# An antibody Fv against the saccharopine dehydrogenase NADP-binding domain-containing protein of *Vagococcus fluvialis*

The target is the saccharopine dehydrogenase NADP-binding domain-containing protein from *Vagococcus fluvialis*, possibly a single domain of it.

Target sequence: MKNKLLIIGGHGAVGSIILKDLIRKGIPESKIVIAGRNKEKMAAFIKKEKLAIDYLTLDIHQPVDKEVLKDIRMILMCIDQVGTEFVSELINLKIDYVDIYS

Starting Fv, the first reference, numbered sequentially along each chain: VH: QVHLVQSGAEVKEPGSSVTVSCKASGGSFSDNPISWVRQAPGQGLEWMGGIFPMFDYTTSAQRFQGRVTFTADESTTTVYMDLSSLRSDDTAVYYCARGDEGDLYYLLSGSYKYLASWGQGTLVTVSS VL: EIVMTQSPATLSLSSGERATLSCRASRSVDNYLAWYQQKPGQAPRLLIYDASNLATGFSARFAGSGSGTEFTLTISSLQSEDSAIYYCQQNYEPLSWTFGQGTKVEIK

The predicted pose of the binder on its target:
């Protein structure tokens, strides 16, 4: 079921601030997933912050693997990106997309 | 501009259950949590709980746990509150309420944190 | 659970007077505090959000202030249409929001 929020770069400087603010606003931790290229950094961040969130490994410069995003309803982009190919693939998957740099 | 229209008044016997519906129109449905608030005659407002349809997530105030259930039907943009084991002190006006309509950025704005739009209220009377 | 306590229970004033309503939280709620106005037979209306921001459709005679545990709603020159019950509400705890018991404002 598509019912999760994915935060790309959620363990980074900007993303972690947004992540914590969303949790404070009442978004359940069980529905939040962070994504990035370094699974060890994400796991360490989650442990350090004592969060009950999940993570997944994702490289936005590679083709979208739809199985990886099967439960994702919305994506928040919290890293600066240089292209639009990732976003156009999300449209075909009917995943809502918000870029904090726009 | 979101409009919340609730089902009509009900008279119930003690021990029975009631379902109050709240149909949302004029905005996006699943990305806005809907709260339920009740008000007994001459009393203040009491938050009962709510539902966040996008996340398929509900919560309720501790005093109603085990008695209240919230559900949502995205196809009709309607939420439901089911309250069971009714007693006379459940006599109240029941309101649904939600934050202002936002677009995809509403999560970041926090507008769902306060109750900008209210249904008209549904009187539920439990006979004593 | 965060308990919200309002005072006074009833505030009876003459038209034109300054009304001051208090709301106290049992723990800090930062600025996550809303005020609602409710007239007889009507649903509540959002009046103030984030402690001090005036909602659309209300006169600047209404002002909210405070943070942490102590909050105030002020009506600078009370008008007859301001006769209502006013509720504070904390929205600090995720999806677990509580209301004060209300302050009734009435015109002598």
């Amino acid at each position: 079921m598509k019912n999760k929020l994915l935060i790309i770069g959620g363990h980074g400087a900007v993303g972690s601030i947004i992540l914590k603010d969303l949790i404070r606003k009442g978004i359940p931790e069980s529905k939040i997933v962070i994504a990035g290229r370094n699974k060890e950094k994400m796991a360490a961040f989650i442990k350090k912050e004592k969060l009950a969130i999940d993570y997944l490994t994702l490289d936005i410069h590679q083709p979208v693997d739809k199985e990886v995003l099967k439960d994702i309803r919305m994506i928040l982009m919290c890293i600066d990106q240089v292209g639009t190919e990732f976003v156009s693939e999300l449209i075909n998957l009917k995943i809502d997309y918000v870029d904090i740099y726009s | 501009q979101v409009h919340l229209v609730q089902s009509g008044a009900e008279v119930k016997e003690p021990g029975s259950s009631v379902t109050v519906s709240c149909k949302a129109s004029g905005g996006s449905f699943s990305d806005n949590p809907i709260s339920w608030v009740r008000q007994a005659p001459g009393q203040g407002l009491e938050w009962m709980g709510g539902i966040f349809p996008m996340f398929d997530y509900t919560t309720s105030a501790q005093r109603f746990q085990g008695r209240v259930t919230f559900t949502a039907d995205e196809s009709t943009t309607t939420v439901y509150m089911d309250l069971s084991s009714l007693r006379s002190d459940d006599t109240a006006v029941y309101y649904c309420a939600r934050g202002d309509e936002g677009d995809l950025y509403y999560l970041l704005s926090g507008s769902y944190k306060y109750l900008a739009s209210w249904g008209q209220g549904t009187l539920v009377t439990v006979s004593s | 659970e965060i308990v919200m306590t309002q005072s006074p229970a009833t505030l009876s004033l003459s038209s034109g007077e300054r009304a001051t309503l208090s709301c106290r939280a049992s723990r800090s709620v930062d600025n996550y505090l809303a005020w609602y106005q409710q007239k007889p037979g009507q649903a509540p209306r959002l009046l103030i959000y984030d402690a001090s921001n005036l909602a659309t459709g209300f006169s600047a005679r209404f002002a909210g202030s405070g943070s942490g545990t102590e909050f105030t709603l002020t009506i600078s020159s009370l008008q007859s249409e301001d006769s209502a019950i006013y509720y504070c509400q904390q929205n600090y705890e995720p999806l677990s929001w509580t209301f004060g018991q209300g302050t009734k404002v009435e015109i002598k």

Nothing here comes from a binding experiment: the structures and the outcomes alike are computed.

## CDR tips around target Arg24 to Pro28

The first mutant carries three replacements: glycine in place of heavy-chain Asn32, serine in place of heavy-chain Gly110 and leucine in place of light-chain Asn91. Neither asparagine has a steady target contact, and Gly110 only skims target Lys25. Computed binding goes up, and all three become part of the reference. Ser110 stays at the edge of Lys25, while Leu91 comes near target Arg24. Elsewhere heavy-chain Tyr105 gains packing on target Met74, but light-chain Tyr92 loses its hydrogen bond to Arg24. These mixed shifts don't explain the gain or divide it among the replacements.

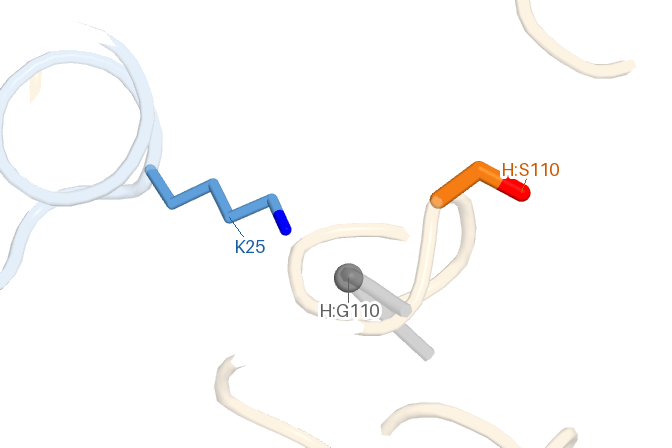
Serine (orange) in place of heavy-chain Gly110 (gray), near target Lys25 (blue). In every panel, a dashed line is a polar contact in that particular model; the text goes by what most predictions agree on, which may be fewer bonds.

Next comes proline in place of heavy-chain Tyr57, a CDR-H2 residue whose ring lies against target Pro28. Predicted affinity falls steeply, so the reference keeps Tyr57. The model finds no reliable placement for this mutant. Proline lacks the aromatic ring and stiffens the backbone, which probably costs the loop its fit.

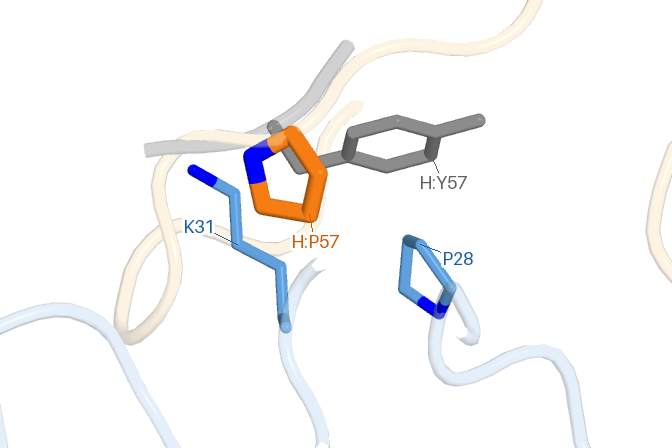
Proline in place of heavy-chain Tyr57, with target Pro28 and Lys31.

Another mutant combines arginine in place of heavy-chain Ser30, alanine in place of heavy-chain Ser109, tryptophan in place of light-chain Tyr92 and glycine in place of light-chain Pro94. Ser30 hydrogen-bonds to target Arg73, and the backbone of Ser109 to Lys25. Tyr92 and Pro94 both pack on Arg24, Tyr92 adding a backbone hydrogen bond. Computed binding goes down, and the reference stands. Arg30 now sits close to Arg73, Trp92 packs on Arg24 without the backbone bond, and Gly94 makes only marginal contact; Ala109 keeps its backbone bond. Repulsion between the two arginines is a likely contributor, though four changes came together.

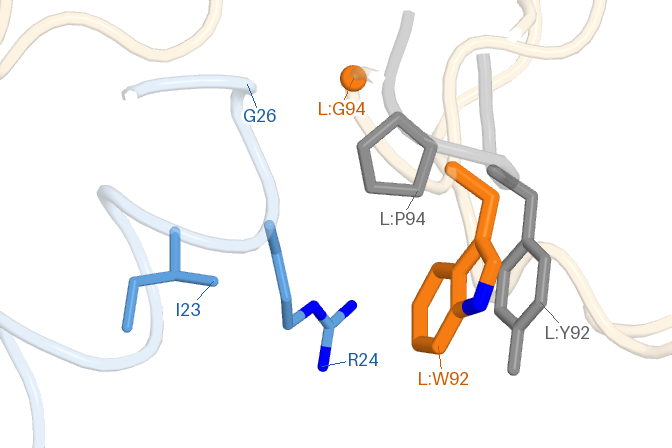
Glycine in place of light-chain Pro94 and tryptophan in place of light-chain Tyr92, with target Ile23, Arg24 and Gly26.

Four replacements also make up the following mutant: phenylalanine in place of heavy-chain Tyr57, glutamate in place of heavy-chain Lys113, glycine in place of heavy-chain Ala116 and aspartate in place of light-chain Glu93. Tyr57 packs on Pro28. The Lys113 side chain hydrogen-bonds to the backbone of Arg24 and lies on Lys25; Ala116 touches nothing, and Glu93 just grazes Arg24. Predicted affinity rises, and the reference takes on all four. Phe57 covers target Gly26, Ile27, Pro28 and Lys31, while Glu113 forms a salt bridge with Arg24. Opposite charges there offer a plausible reason, but the set doesn't isolate it.

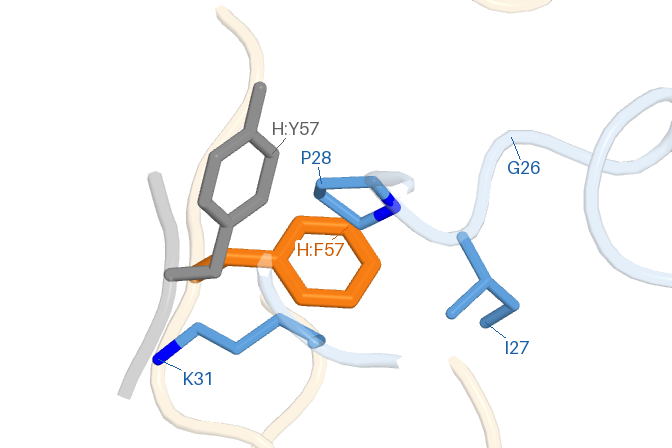
Phenylalanine in place of heavy-chain Tyr57, with target Gly26, Ile27, Pro28 and Lys31.

Two CDR-H3 residues without steady target contacts change next: aspartate in place of heavy-chain Gly102 and phenylalanine in place of heavy-chain Tyr106. Computed binding goes up again, and both are carried forward. Neither new side chain reaches the target. Heavy-chain Leu107 does regain packing on Met74, but the contacts leave the cause open.

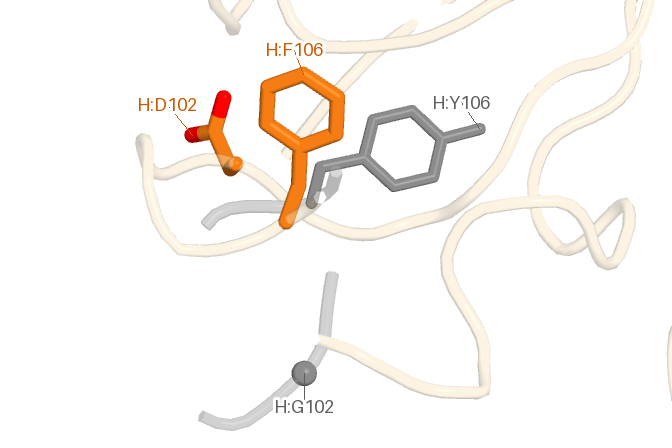
Phenylalanine in place of heavy-chain Tyr106 and aspartate in place of heavy-chain Gly102, with no target residue close enough to be drawn.

## CDR-H2 and the middle of CDR-H3

Here leucine stands in place of heavy-chain Phe57, valine in place of heavy-chain Leu107, phenylalanine in place of heavy-chain Tyr112 and lysine in place of light-chain Tyr32. Phe57 packs on Ile27, Pro28 and Lys31; Leu107 on target Leu5, Leu22 and Met74; Tyr112 on Lys25. Tyr32 both packs on and hydrogen-bonds to Arg24. Predicted affinity falls by a large margin, leaving the reference unchanged. No dependable pose emerges, so no contact can be blamed. Lysine does bring positive charge to a position that faced Arg24, a possible part of the loss.

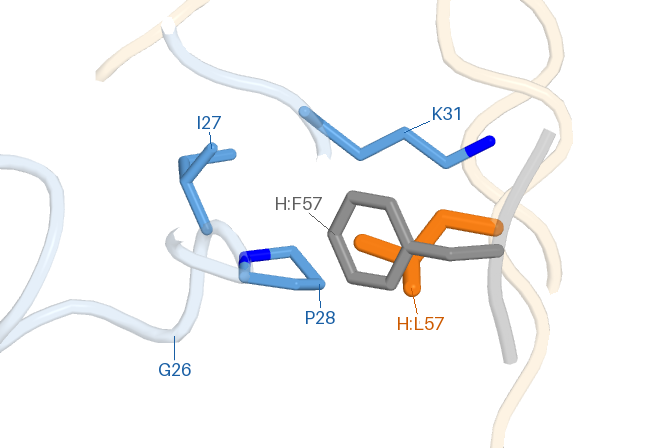
Leucine in place of heavy-chain Phe57, with target Gly26, Ile27, Pro28 and Lys31.

A further mutant has arginine in place of heavy-chain Phe52, tyrosine in place of Phe57, arginine in place of Leu107 and tyrosine in place of Ser111, all heavy-chain. Phe52 packs on Ile27, Phe57 and Leu107 have the contacts just described, and Ser111 has none. Computed binding goes down heavily, and the reference holds. The Arg52 side chain hydrogen-bonds to the backbone of Lys25, Tyr57 keeps only Pro28, and neither Arg107 nor Tyr111 settles on the target. Charged Arg107 is probably a poor substitute on the greasy surface that Leu107 covered.

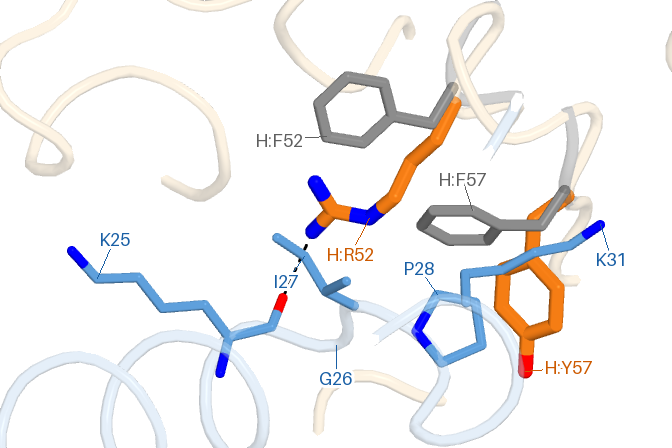
Tyrosine in place of heavy-chain Phe57 and arginine in place of heavy-chain Phe52, with target Lys25, Gly26, Ile27, Pro28 and Lys31.

Arginine in place of heavy-chain Leu107 appears again, now with tyrosine in place of heavy-chain Glu113, which forms the salt bridge with Arg24 and packs on Lys25. Predicted affinity drops far below the reference, which stays put. The pose is unreliable. Losing a greasy side chain and a negative charge together would fit the result, though their shares can't be separated.

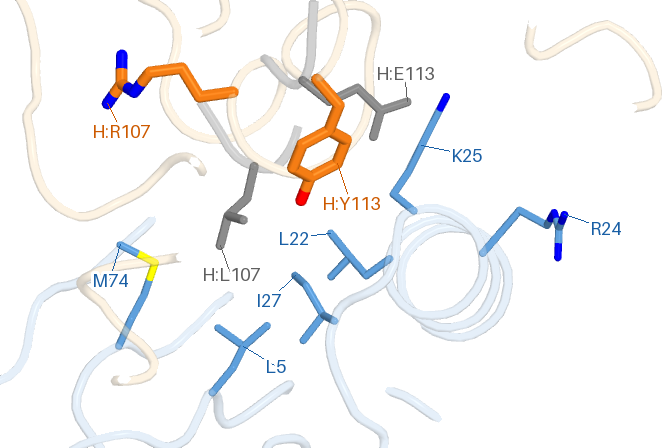
Arginine in place of heavy-chain Leu107 and tyrosine in place of heavy-chain Glu113, with target Leu5, Leu22, Arg24, Lys25, Ile27 and Met74.

The next trio is aspartate in place of Phe57, arginine in place of Ser110 and proline in place of Glu113, all heavy-chain. Phe57 and Glu113 hold their established contacts, and Ser110 sits at the margin of Lys25. Computed binding goes down severely; none of the three is kept. Asp57 retains only Pro28, Arg110 has no steady contact, and Pro113 merely brushes Lys25. Heavy-chain Phe55 also loses its backbone hydrogen bond to Lys31. Uncharged proline cannot replace the salt bridge to Arg24, one likely factor among several.

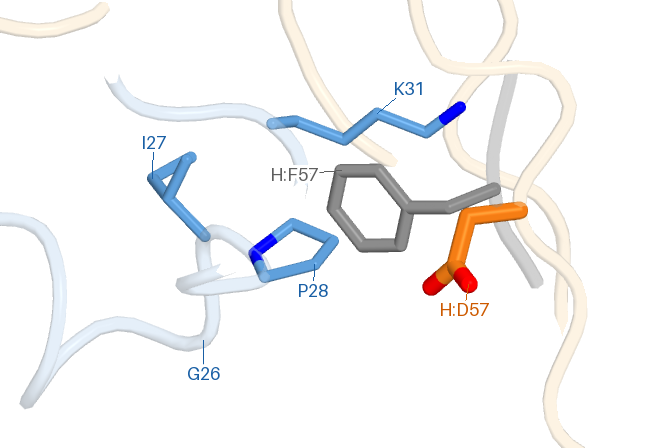
Aspartate in place of heavy-chain Phe57, with target Gly26, Ile27, Pro28 and Lys31.

Tyrosine in place of heavy-chain Phe57 is now tried alone, against the ring's packing on Ile27, Pro28 and Lys31. Predicted affinity stays about level, and the reference retains Phe57. The Tyr57 side chain hydrogen-bonds to the backbone of Gly26 and packs on Gly26, Ile27 and Pro28, but no longer on Lys31. The new polar contact may offset the lost packing; either aromatic ring seems to serve.

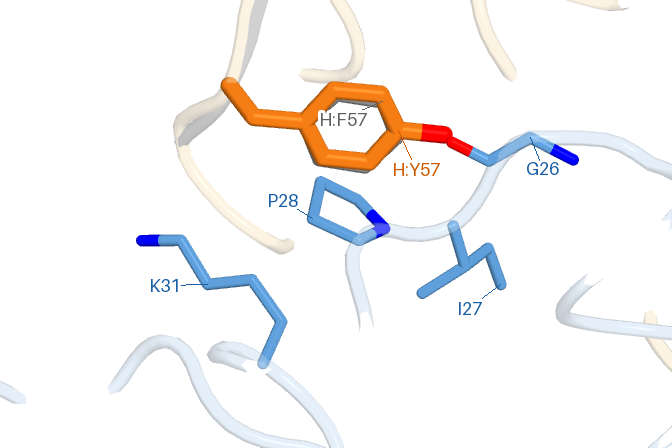
Tyrosine in place of heavy-chain Phe57, with target Gly26, Ile27, Pro28 and Lys31.

## CDR-H3 and CDR-H2 over the target's strands

Another single replacement puts glycine in place of heavy-chain Leu104, which packs on target Asp96. Computed binding goes down by a wide margin, so Leu104 remains. Gly104 has no steady contact, and Phe57 loses Ile27 and Lys31. With no side chain, glycine cannot fill leucine's space, and the disturbance seems to spread into CDR-H2.

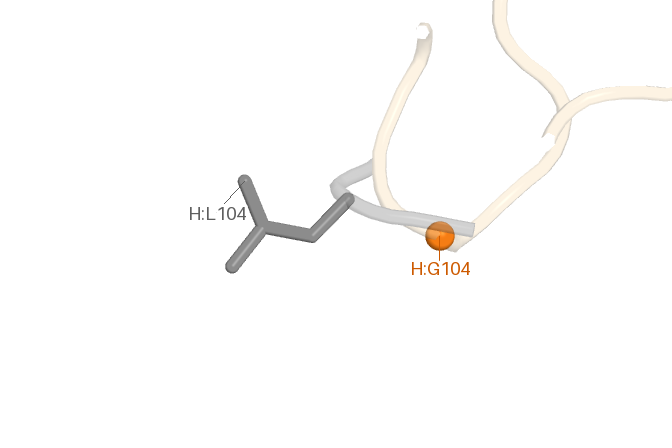
Glycine in place of heavy-chain Leu104, the old binder laid onto the new pose, with no target residue close enough to be drawn.

Three heavy-chain changes follow: asparagine in place of Met54, leucine in place of Phe55 and lysine in place of Tyr112. Met54 packs on Arg73 and Met74. Phe55 covers target Lys4, Leu5, Ile27 and Met74, and its backbone hydrogen-bonds to Lys31; Tyr112 lies on Lys25. Predicted affinity falls drastically, and the reference is untouched. No trustworthy pose remains to show why. Lysine facing Lys25 would set like charges together, which may contribute.

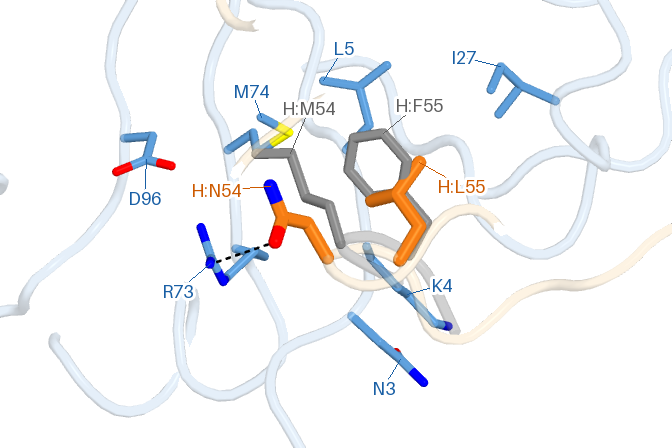
Leucine in place of heavy-chain Phe55 and asparagine in place of heavy-chain Met54, with target Asn3, Lys4, Leu5, Ile27, Arg73, Met74 and Asp96.

Tyrosine in place of heavy-chain Leu108 tests a residue packed on target Ile18 and Ile100. Computed binding goes down sharply, and Leu108 stays. Tyr108 keeps Ile18 but loses Ile100, while Phe57 again gives up Ile27 and Lys31. The bulkier, more polar side chain probably fits this greasy spot less well.

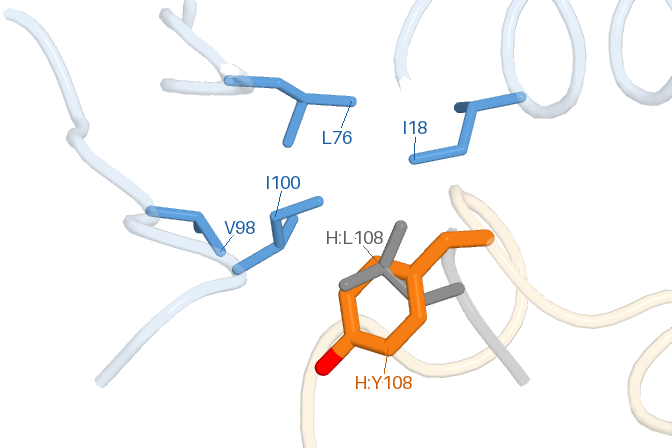
Tyrosine in place of heavy-chain Leu108, with target Ile18, Leu76, Val98 and Ile100.

## Light-chain contacts, CDR-H1 and the heavy-chain aromatics

This mutant has proline in place of heavy-chain Tyr105, with methionine in place of Tyr32, lysine in place of Leu91 and threonine in place of Pro94 in the light chain. Tyr105 packs on target Val98, and its side chain hydrogen-bonds to the backbone of Asp99. Tyr32 packs on and hydrogen-bonds to Arg24, Leu91 skims it, and Pro94 packs on Gly26. Predicted affinity falls far, and the reference stays as it is. Pro105 and Met32 keep packing but lose their hydrogen bonds; Thr94 packs on Lys25 and Gly26. Lys91 sits near Arg24, where like charges probably hurt, though not necessarily alone.

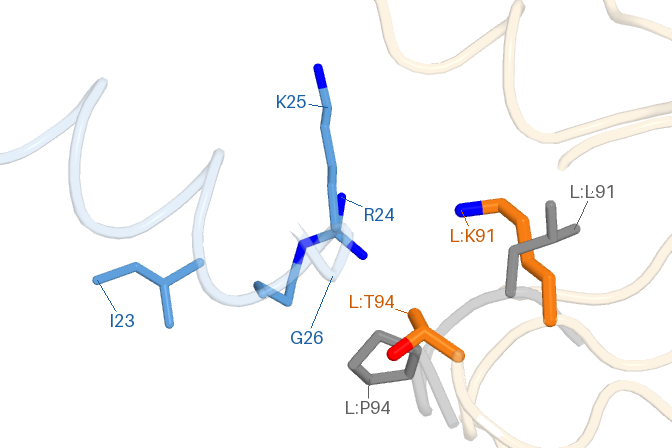
Threonine in place of light-chain Pro94 and lysine in place of light-chain Leu91, with target Ile23, Arg24, Lys25 and Gly26.

In CDR-H1, asparagine in place of heavy-chain Asp31 changes a residue with no steady target contact. Computed binding goes up, and Asn31 joins the reference. It still touches nothing on the target. Light-chain Pro94 gains packing on Lys25, but that distant shift doesn't establish a cause.

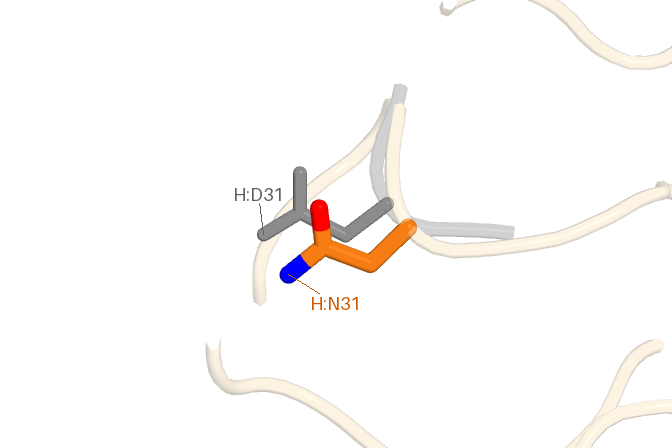
Asparagine in place of heavy-chain Asp31, with no target residue close enough to be drawn.

The last mutant combines valine in place of Phe55, phenylalanine in place of Tyr105 and phenylalanine in place of Tyr112, all heavy-chain. Phe55 packs on Lys4, Leu5 and Ile27, with its backbone bonded to Lys31; Tyr105 packs on Val98 and Tyr112 on Lys25. Predicted affinity falls profoundly, and none is adopted. Val55 keeps the backbone bond but packs on Asn3 and Lys31 instead. Phe105 loses steady contact, while Phe112 still packs on Lys25. Valine's smaller, ringless side chain probably covers too little surface, though the changes at 105 and 112 may matter too.

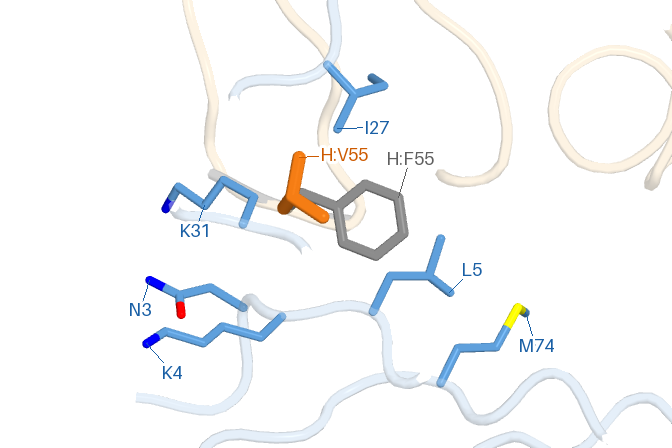
Valine in place of heavy-chain Phe55, with target Asn3, Lys4, Leu5, Ile27, Lys31 and Met74.

The best design is therefore the reference with Asn31 added, and its predicted affinity is far above that of the starting Fv.

Final Fv: VH: QVHLVQSGAEVKEPGSSVTVSCKASGGSFSNGPISWVRQAPGQGLEWMGGIFPMFDFTTSAQRFQGRVTFTADESTTTVYMDLSSLRSDDTAVYYCARGDEDDLYFLLSSSYEYLGSWGQGTLVTVSS VL: EIVMTQSPATLSLSSGERATLSCRASRSVDNYLAWYQQKPGQAPRLLIYDASNLATGFSARFAGSGSGTEFTLTISSLQSEDSAIYYCQQLYDPLSWTFGQGTKVEIK

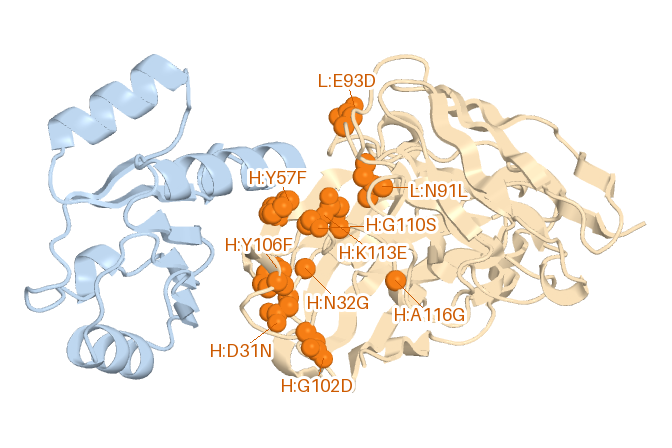
The whole final complex, with the target pale blue, the binder pale orange and the side chains that differ from the start shown as orange spheres.

## What this target wants from a binder

The predictions favor a greasy core flanked by charge-matched contacts. The clearest lessons come from single replacements. Heavy-chain Leu104, beside Asp96, needs its side chain, and heavy-chain Leu108, between Ile18 and Ile100, is preferred over tyrosine. At heavy-chain position 57, phenylalanine and tyrosine are predicted to be near equals against Ile27 and Pro28, while proline fares badly in the starting design. Leucine and aspartate there appear only in poorly ranked combinations.

Other advice is less certain because changes were combined. Keeping Leu107 on Leu5, Leu22 and Met74, and large Phe55 over Lys4, Leu5 and Ile27, looks prudent. So does keeping Phe52 on Ile27, Met54 by Arg73 and Met74, Tyr105 on Val98 and Tyr112 on Lys25.

Target Arg24 and Lys25 form a positive patch. Heavy-chain Glu113 suits it through a salt bridge to Arg24, and light-chain Tyr32 through packing and a hydrogen bond. Extra positive charge is best avoided there, at light-chain positions 32 and 91, and also at heavy-chain position 30 near Arg73. Finally, the gains with Asp102 and Phe106, and with Asn31 alone, show that residues without direct contacts can still shift computed binding, for reasons the models leave open.